# A nanobody against a Planctomycetota response regulator

Our starting design is a 125-residue nanobody that sits against a response regulator from Planctomycetota, meeting it mainly through CDR2, with help from CDR3 and the framework. All structures and effects described here come from computation and interface scoring, and none from experiment.

The target, possibly one domain of a larger protein: MLAKQAAMSRRGTVLLVDDNELFRESLADLLALEGAEICEAANGREALEKAKSRALDLAVLDLNLPDTTGVKVYSEIVRVQPTPCIFMTAEAEAALVDEAFELHPLELLRKPFEIGVFRDLVRRVLFGK

The starting nanobody: QVQLQESGGGLVQAGGSLRLSCAASGRTSSIKAMGWFRQAPGKEREFVATIDSDAFFVYYTDSVKGRFTISRDNAKNTVYLQMNSLKPDDTAVYYCAAAEKGSFEYYVESEFDYWGQGTQVTVSS

Predicted starting complex, target first:
């Protein structure tokens, strides 16, 4: 049939990890409006399962997860696939923040954060500006 | 259906601080964002700072970043604007505003459905 209709826009795939369901849903809605595909996870175990099962273009990770830290999750993700990341945190935990920066994230965002900063980062990584 | 009451305005010397408050009453469960706009004499009203009802995101106009901090007390349906390092250019009537619609553009005036009467902030040199 119409193979010429098979051409389609590539969508960036984002792994979004945060245990706060309302916050995660809000951020997923934003990412969807930007045209991304979203894999959501509420904890580190789920995040790693999804990182092993599909290609990712960006990881967005809360530093504090119910079962582990975002630092540990990201360290395992990069063993599976090279992925840029954005870390998020509600509180400044100096030692954990220092560990996070050693992984060279695109940014560490402190909640509440300016949505424009997040949106601009996503646009640059996934869609080239 | 929603009423907004500003307080905390006044006269302050340059370099000083003020804290504005805005209390919402009425059907407050429908509010998705609150914040502040300001209007200086002879100028259009401009965005200053807003925060969504869950306090996940904040928005600031560039000229106030690092000097103003918006915050929210969910138990009281009240938002605060801590204004530090005030400059004469910050002189304006400050209006509280509230939005009922979900949006990611809470820096756009047309997204806001309810407005307070305004409170005067005057910064002397």
């Amino acid at each position: 049939m119409l193979a010429k209709q098979a051409a389609m826009s590539r969508r960036g795939t984002v792994l979004l990890v945060d245990d706060n369901e309302l916050f995660r849903e809000s951020l997923a809605d934003l990412l969807a409006l930007e045209g991304a595909e979203i894999c959501e996870a509420a904890n580190g175990r789920e995040a790693l399962e999804k990182a092993k099962s599909r290609a990712l273009d960006l990881a967005v990770l809360d530093l504090n997860l119910p079962d582990t830290t975002g630092v540990k999750v990201y360290s395992e993700i990069v063993r599976v696939q090279p992925t840029p990341c954005i870390f998020m945190t509600a509180e400044a935990e100096a030692a954990l923040v220092d560990e996070a920066f050693e992984l060279h994230p695109l940014e560490l965002l402190r909640k509440p954060f300016e949505i424009g900063v997040f949106r601009d980062l996503v646009r640059r990584v996934l869609f080239g500006k | 259906q929603v009423q907004l009451q500003e307080s905390g305005g006044g006269l302050v010397q340059a370099g000083g601080s003020l804290r504005l408050s805005c209390a919402a009453s009425g059907r407050t469960s429908s509010i998705k964002a609150m914040g502040w706009f300001r209007q200086a004499p002879g100028k259009e009203r401009e965005f200053v700072a807003t925060i969504d009802s869950d306090a996940f995101f904040v928005y600031y106009t560039d000229s106030v970043k690092g000097r103003f901090t918006i915050s929210r007390d969910n138990a009281k349906n009240t938002v605060y604007l801590q204004m530090n390092s005030l400059k004469p250019d910050d002189t304006a009537v400050y209006y509280c505003a509230a939005a009922e619609k979900g949006s990611f553009e809470y820096y756009v005036e047309s997204e806001f459905d309810y407005w307070g009467q305004g409170t005067q902030v005057t910064v002397s040199s």

Residues are numbered sequentially along each chain, without an antibody numbering scheme. The site is a largely hydrophobic helical surface of the target beside its Pro112–Glu114 loop. In the binder's CDR2, Phe56 rests on the target's Leu22 and Phe23, while Phe57 lies against Phe23, Ser26, Leu27, Phe113 and Ile115. The binder's Val58 meets the target's Pro112 and Phe113, and both it and Phe56 form backbone-to-backbone hydrogen bonds with Phe113.

Further along, the binder's Tyr59 touches the target's Ile115. From the framework, Tyr60 offers a backbone hydrogen bond to the target's Glu114, and Lys65 forms a salt bridge with it. From CDR3, Phe104 covers the target's Asp29, Leu30 and Leu33.

We compare each design with the incumbent, the best design up to that point.

## 1. Phe104Leu

Phe104Leu, in CDR3, is predicted to diminish binding. The phenylalanine lies across the target's Asp29, Leu30 and Leu33, but with leucine the nanobody cannot be placed reliably. Leucine is also hydrophobic, so the missing ingredient may be the ring's breadth and reach. The starting design remains the incumbent.

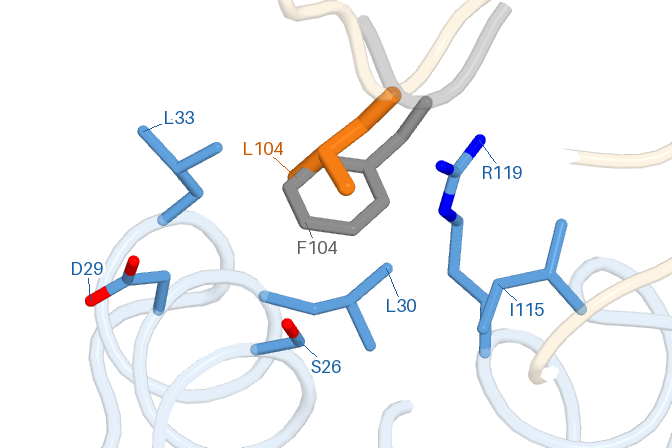
Phe104Leu, with the old side chain in gray, the new one in orange and target residues, including Asp29, Leu30 and Leu33, in blue. Here and below, any dashes link polar atoms that lie close in one sampled model; the text goes by what most predictions agree on, which may be fewer bonds.

## 2. Phe57Ile

Phe57Ile, in CDR2, is far inferior by the score. The original ring spans the site, from the target's Phe23, Ser26 and Leu27 to its Phe113 and Ile115. The isoleucine design yields no dependable arrangement of the complex. A short side chain that branches close to the backbone probably cannot fill that space, and we keep phenylalanine.

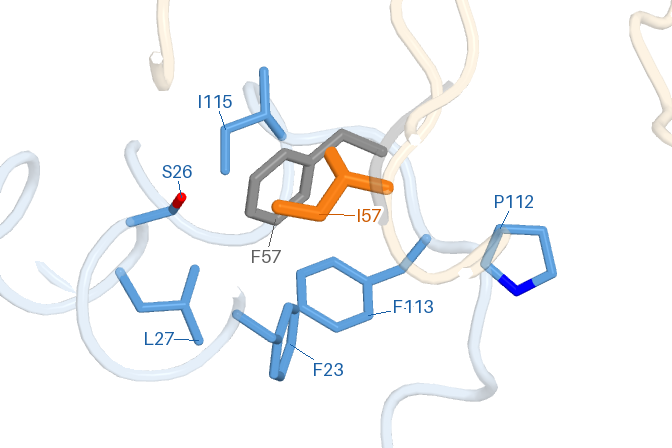
Phe57Ile among the target's Phe23, Ser26, Leu27, Phe113 and Ile115.

## 3. Phe57Leu

At the same position, Phe57Leu is predicted to be harmful. Leucine branches one carbon further out, as phenylalanine does, yet the placement is again too uncertain to read contacts from. This suggests that the space between the target's Phe23 and Phe113 suits a large, flat ring. The incumbent stands.

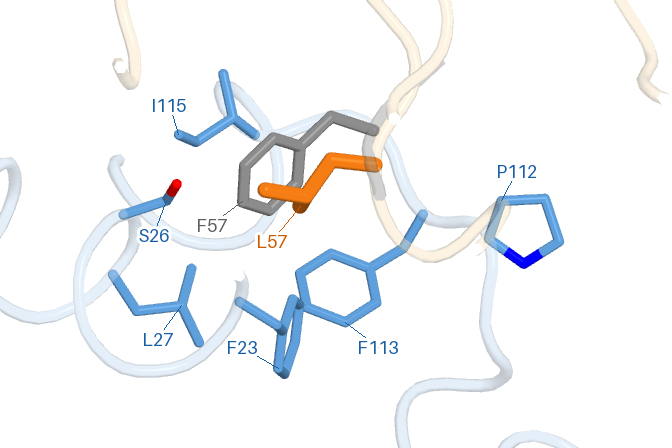
Phe57Leu with the target's Phe23, Leu27, Phe113 and Ile115 nearby.

## 4. Asp54His

Asp54His, also in CDR2, is predicted to boost binding. The aspartate has no consistent contact with the target, and the histidine only grazes the target's Leu22. Trading a negative charge for a mostly neutral ring may suit the edge of a hydrophobic patch, although so light a touch hardly explains the gain. This design becomes the incumbent, and His54 is carried forward.

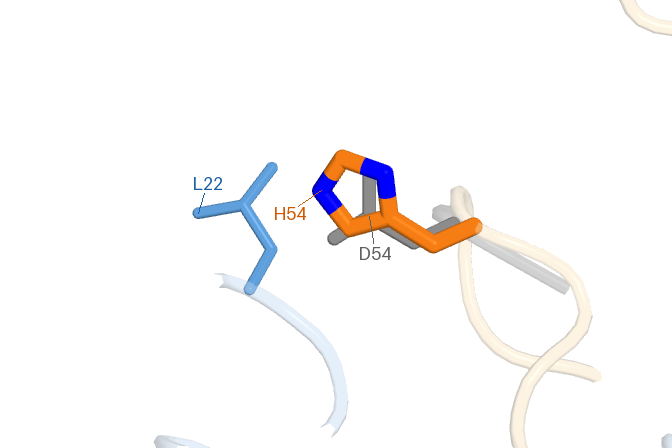
Asp54His beside the target's Leu22.

## 5. Phe56Val

The CDR2 substitution Phe56Val is inferior by the score. Phenylalanine rests on the target's Leu22 and Phe23. Valine keeps Phe23 and the backbone hydrogen bond with Phe113, but exchanges Leu22 for Ser26 and Leu27.

Its neighbors adjust. The binder's His54 settles against the target's Leu22, and Phe57 leaves the target's Phe23 for Leu30 and Phe118. The binder's Tyr60 also loses its backbone hydrogen bond to the target's Glu114. A smaller residue seems to let CDR2 slide into a less favorable seat, so Phe56 stays.

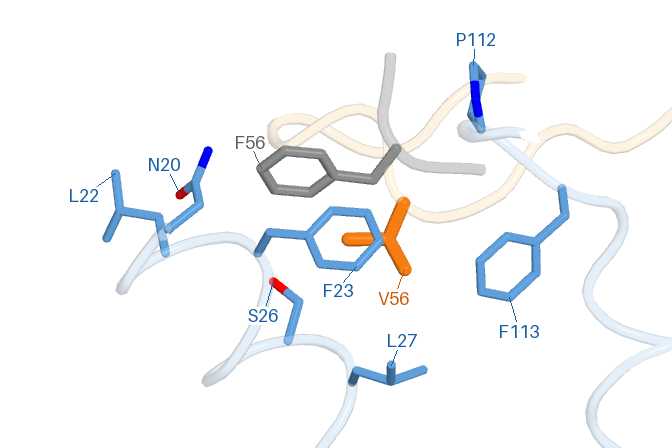
Phe56Val near the target's Leu22, Phe23, Ser26, Leu27 and Phe113.

## 6. Phe104Tyr

Back in CDR3, Phe104Tyr is predicted to diminish binding. Of the target's Asp29, Leu30 and Leu33, tyrosine holds on to Leu30 alone. The added hydroxyl needs room and a hydrogen-bonding partner, and may pull the ring away from the leucines. Together with the leucine result, this suggests that the position wants a ring without a polar tip. We retain Phe104.

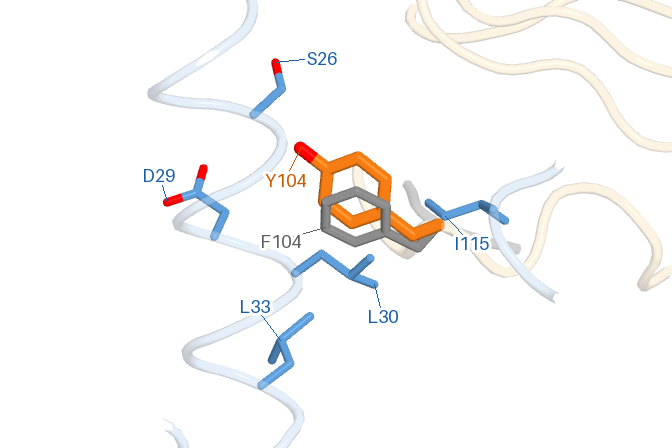
Phe104Tyr alongside the target's Asp29, Leu30 and Leu33.

## 7. Val58Leu

Val58Leu, in CDR2, is superior by the score. In the incumbent, valine touches the target's Pro112 and Glu114 and hydrogen-bonds to the backbone of Phe113. Leucine lies against Pro112 and Phe113, keeps that bond, and adds a backbone-to-backbone bond with the target's Ile115.

Elsewhere, the binder's Phe104 now reaches the target's Ile115, while Tyr60 gives up its backbone hydrogen bond to the target's Glu114. A side chain cannot itself supply a backbone bond, so the longer leucine presumably seats CDR2 better along the target's loop. The new incumbent carries His54 and Leu58.

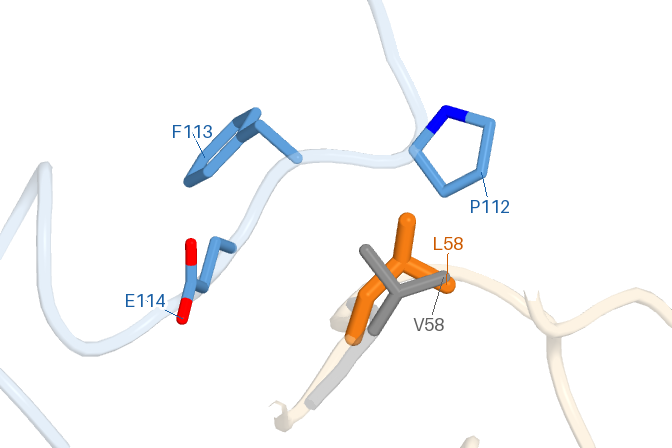
Val58Leu against the target's Pro112, Phe113 and Glu114.

## 8. Leu58Lys

Leu58Lys is predicted to be very harmful. Leucine's contacts with the target's Pro112 and Phe113 give way to a complex with no trustworthy geometry. A lysine could in principle pair with the target's nearby Glu114, but the cost of putting a flexible, charged chain against a nonpolar surface probably dominates. Leu58 remains.

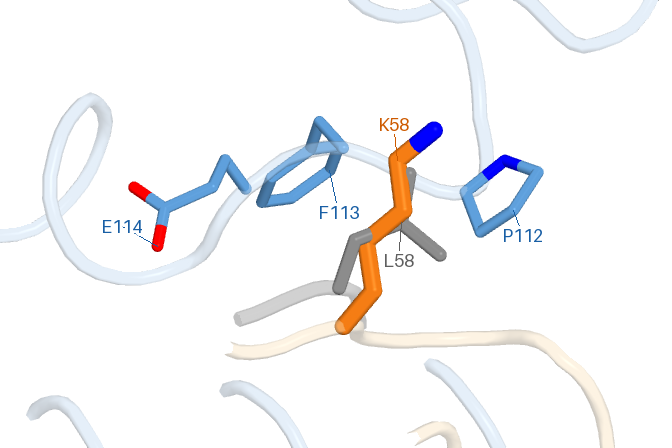
Leu58Lys near the target's Pro112, Phe113 and Glu114.

## 9. Leu58Thr

With Leu58Thr, the design is inferior by the score. Threonine preserves the backbone hydrogen bonds with the target's Phe113 and Ile115 and still touches Pro112, but its packing against Phe113 is gone. The binder's Phe104 also lets go of the target's Ile115. The backbone bonds therefore appear insufficient without a larger hydrophobic side chain, and the incumbent is unchanged.

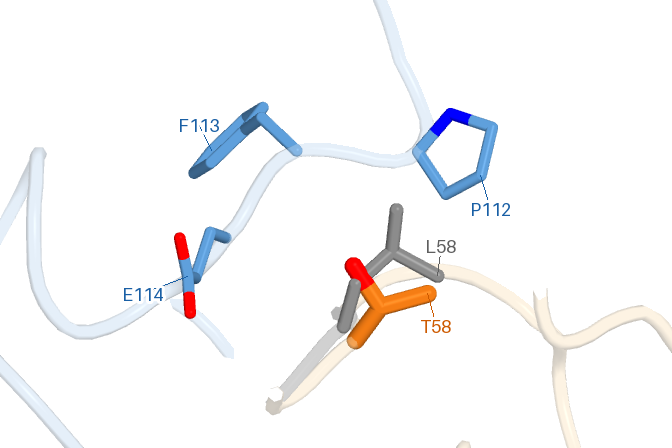
Leu58Thr beside the target's Pro112, Phe113 and Glu114.

## 10. Phe57Leu

Phe57Leu, now alongside His54 and Leu58, is predicted to diminish binding sharply. This time we can read the contacts: leucine keeps the target's Phe23, Leu27, Phe113 and Ile115 and loses Ser26.

Around it, the binder's His54 gains a hydrogen bond to the target's Asn20, Phe56 leaves the target's Leu22 for Asn20 and Lys111, and Phe104 loses the target's Ile115. Touching nearly the same residues need not mean filling the same space, and the smaller side chain seems to shift its neighbors off their hydrophobic partners. We keep Phe57.

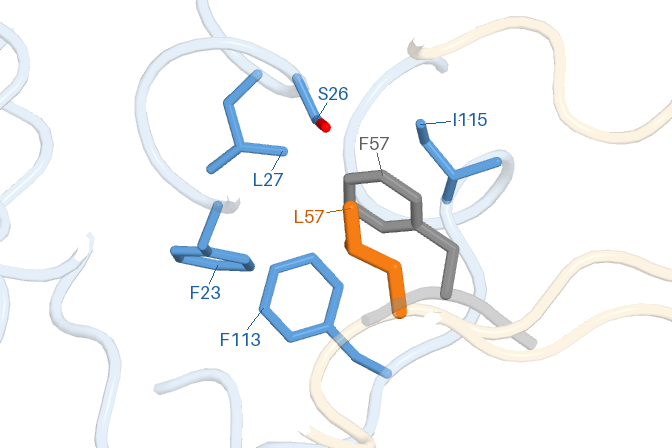
Phe57Leu amid the target's Phe23, Ser26, Leu27, Phe113 and Ile115.

## 11. Phe56Leu

One residue earlier, Phe56Leu is predicted to be harmful. Leucine retains the target's Phe23 and the backbone bond with Phe113, drops Leu22, and picks up packing against Leu27, Lys111 and Phe113. The binder's Leu58 also gains contact with the target's Glu114.

As with valine here, the binder's Phe57 comes off the target's Phe23 and reaches Leu30. The repetition suggests that the ring at position 56 both covers Leu22 and holds its neighbor in place. The incumbent stays.

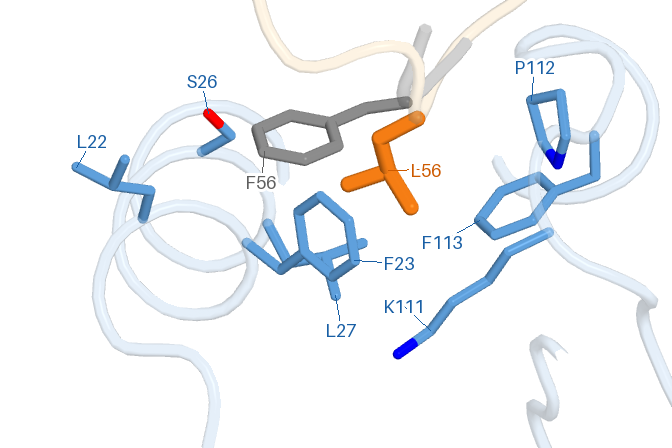
Phe56Leu near the target's Leu22, Phe23, Leu27, Lys111 and Phe113.

## 12. Phe56Met

By the score, Phe56Met is far inferior. Where phenylalanine sits on the target's Leu22 and Phe23, methionine leaves the whole placement uncertain. It has length and hydrophobicity but no rigid, flat face, a lack it shares with valine and leucine and a plausible reason why all three fall behind. Phe56 is retained.

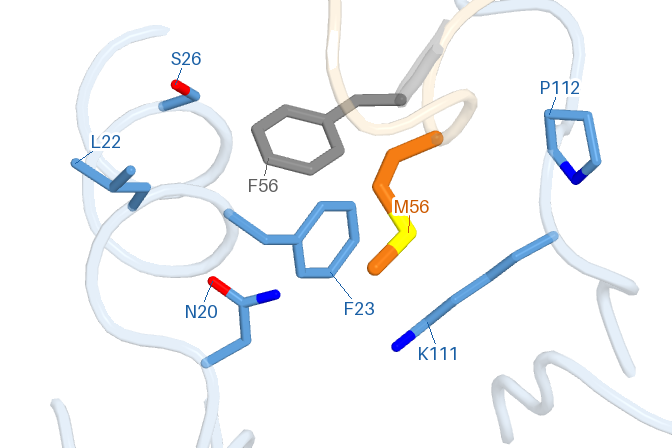
Phe56Met close to the target's Leu22, Phe23 and Ser26.

## 13. Ala33Gly

In CDR1, Ala33Gly is predicted to be helpful. Neither alanine nor glycine makes lasting contact with the target. What changes is that the target's Ser26 passes from the binder's Phe57 to Phe56. Removing a methyl group may give the neighboring loops room to settle, but the contacts do not establish a cause. The incumbent now carries Gly33, His54 and Leu58.

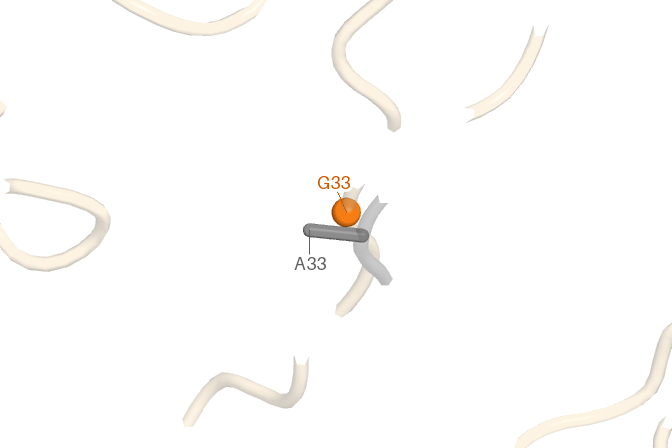
Ala33Gly, with no target residue near enough to be drawn.

## 14. Leu58Val

Leu58Val, which restores the starting residue, is predicted to diminish binding. Valine keeps the target's Pro112 and Phe113 and adds Glu114, but the backbone hydrogen bond with Ile115 disappears. The binder's Lys65 also stops packing against the target's Glu114. Leucine thus outranks valine both with and without Gly33, probably because it fits the target's loop better, and we keep it.

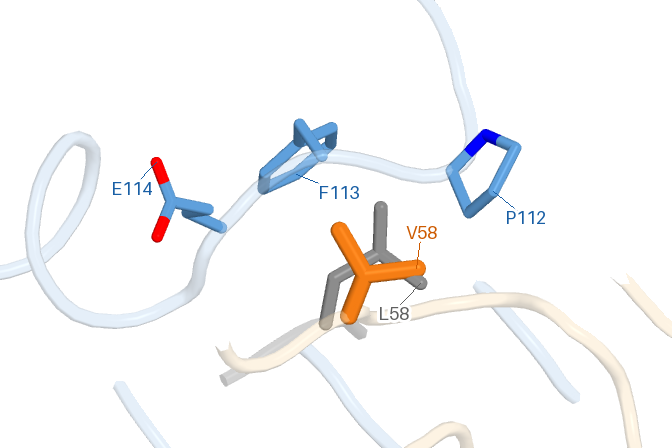
Leu58Val next to the target's Pro112, Phe113 and Glu114.

## 15. Phe57Leu

With Gly33 present, Phe57Leu is predicted to be strongly harmful. The incumbent's ring contacts the target's Phe23, Leu27, Phe113 and Ile115, whereas the leucine design finds no convincing position on the target. The ring no longer touches the target's Ser26 in this incumbent, so its value likely lies with those hydrophobic partners. The incumbent holds.

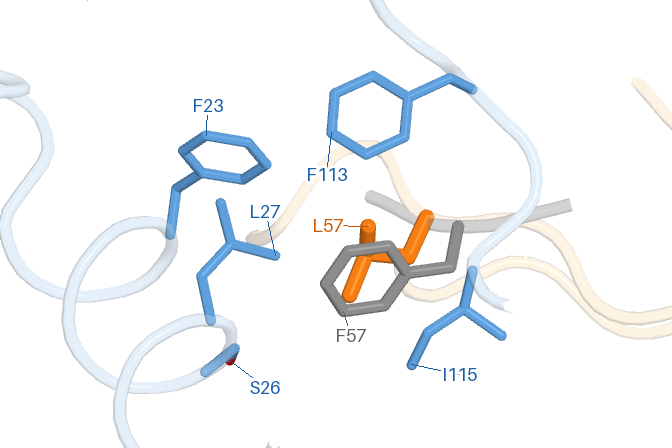
Phe57Leu surrounded by the target's Phe23, Leu27, Phe113 and Ile115.

## 16. Phe57Met

Phe57Met is predicted to diminish binding greatly. Phenylalanine's contacts with the target's Phe23, Leu27, Phe113 and Ile115 are again replaced by an uncertain placement. Like isoleucine and leucine, methionine is hydrophobic without being aromatic, which supports the inference that this space calls for a ring's size and shape. Phe57 stays.

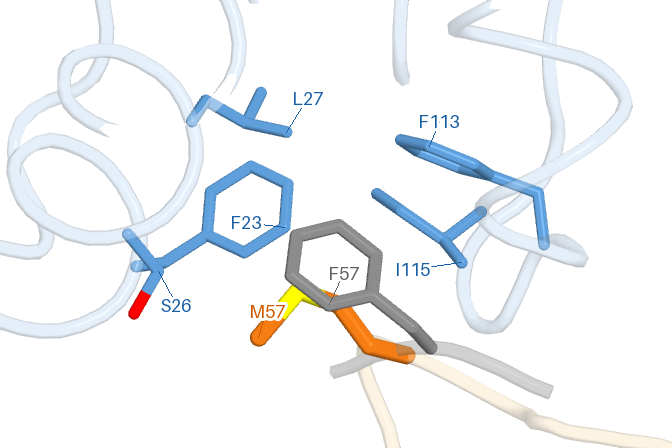
Phe57Met in the vicinity of the target's Phe23, Leu27, Phe113 and Ile115.

## The best design

The overall best is Ala33Gly + Asp54His + Val58Leu. It is far superior to the starting design by the score, and its interface is predicted with confidence.

Its sequence: QVQLQESGGGLVQAGGSLRLSCAASGRTSSIKGMGWFRQAPGKEREFVATIDSHAFFLYYTDSVKGRFTISRDNAKNTVYLQMNSLKPDDTAVYYCAAAEKGSFEYYVESEFDYWGQGTQVTVSS

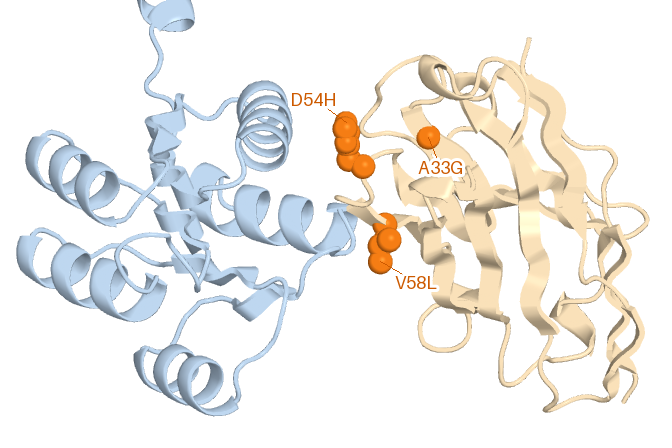
The whole final complex, with the target in pale blue, the binder in pale orange and the side chains that differ from the start as orange spheres.

## What this target wants from a binder

The predictions favor an interface carried by phenylalanines at binder positions 56, 57 and 104. Phe56 covers the target's Leu22, Phe23 and Ser26, and Phe57 sits among Phe23, Leu27, Phe113 and Ile115. Phe104 spans the target's Asp29, Leu30, Leu33 and Ile115, with a backbone hydrogen bond to Arg119. At binder position 58 the preference is for leucine, which lies on the target's Pro112 and Phe113 while its backbone pairs with Phe113 and Ile115.

Around this core, the binder's Tyr59 rests on the target's Ile115 and Tyr60 on its Glu114. Salt bridges join the binder's Lys65 to the target's Glu114 and the binder's Glu105 to the target's Arg119. These supporting residues are never varied, so their contributions are untested. Histidine at binder position 54 and glycine at 33 are also favored, though they make little or no direct contact.

The predictions argue against replacing any of the three rings with an aliphatic side chain, above all at position 57, against adding a hydroxyl at 104, and against a shorter, polar or positively charged residue at 58.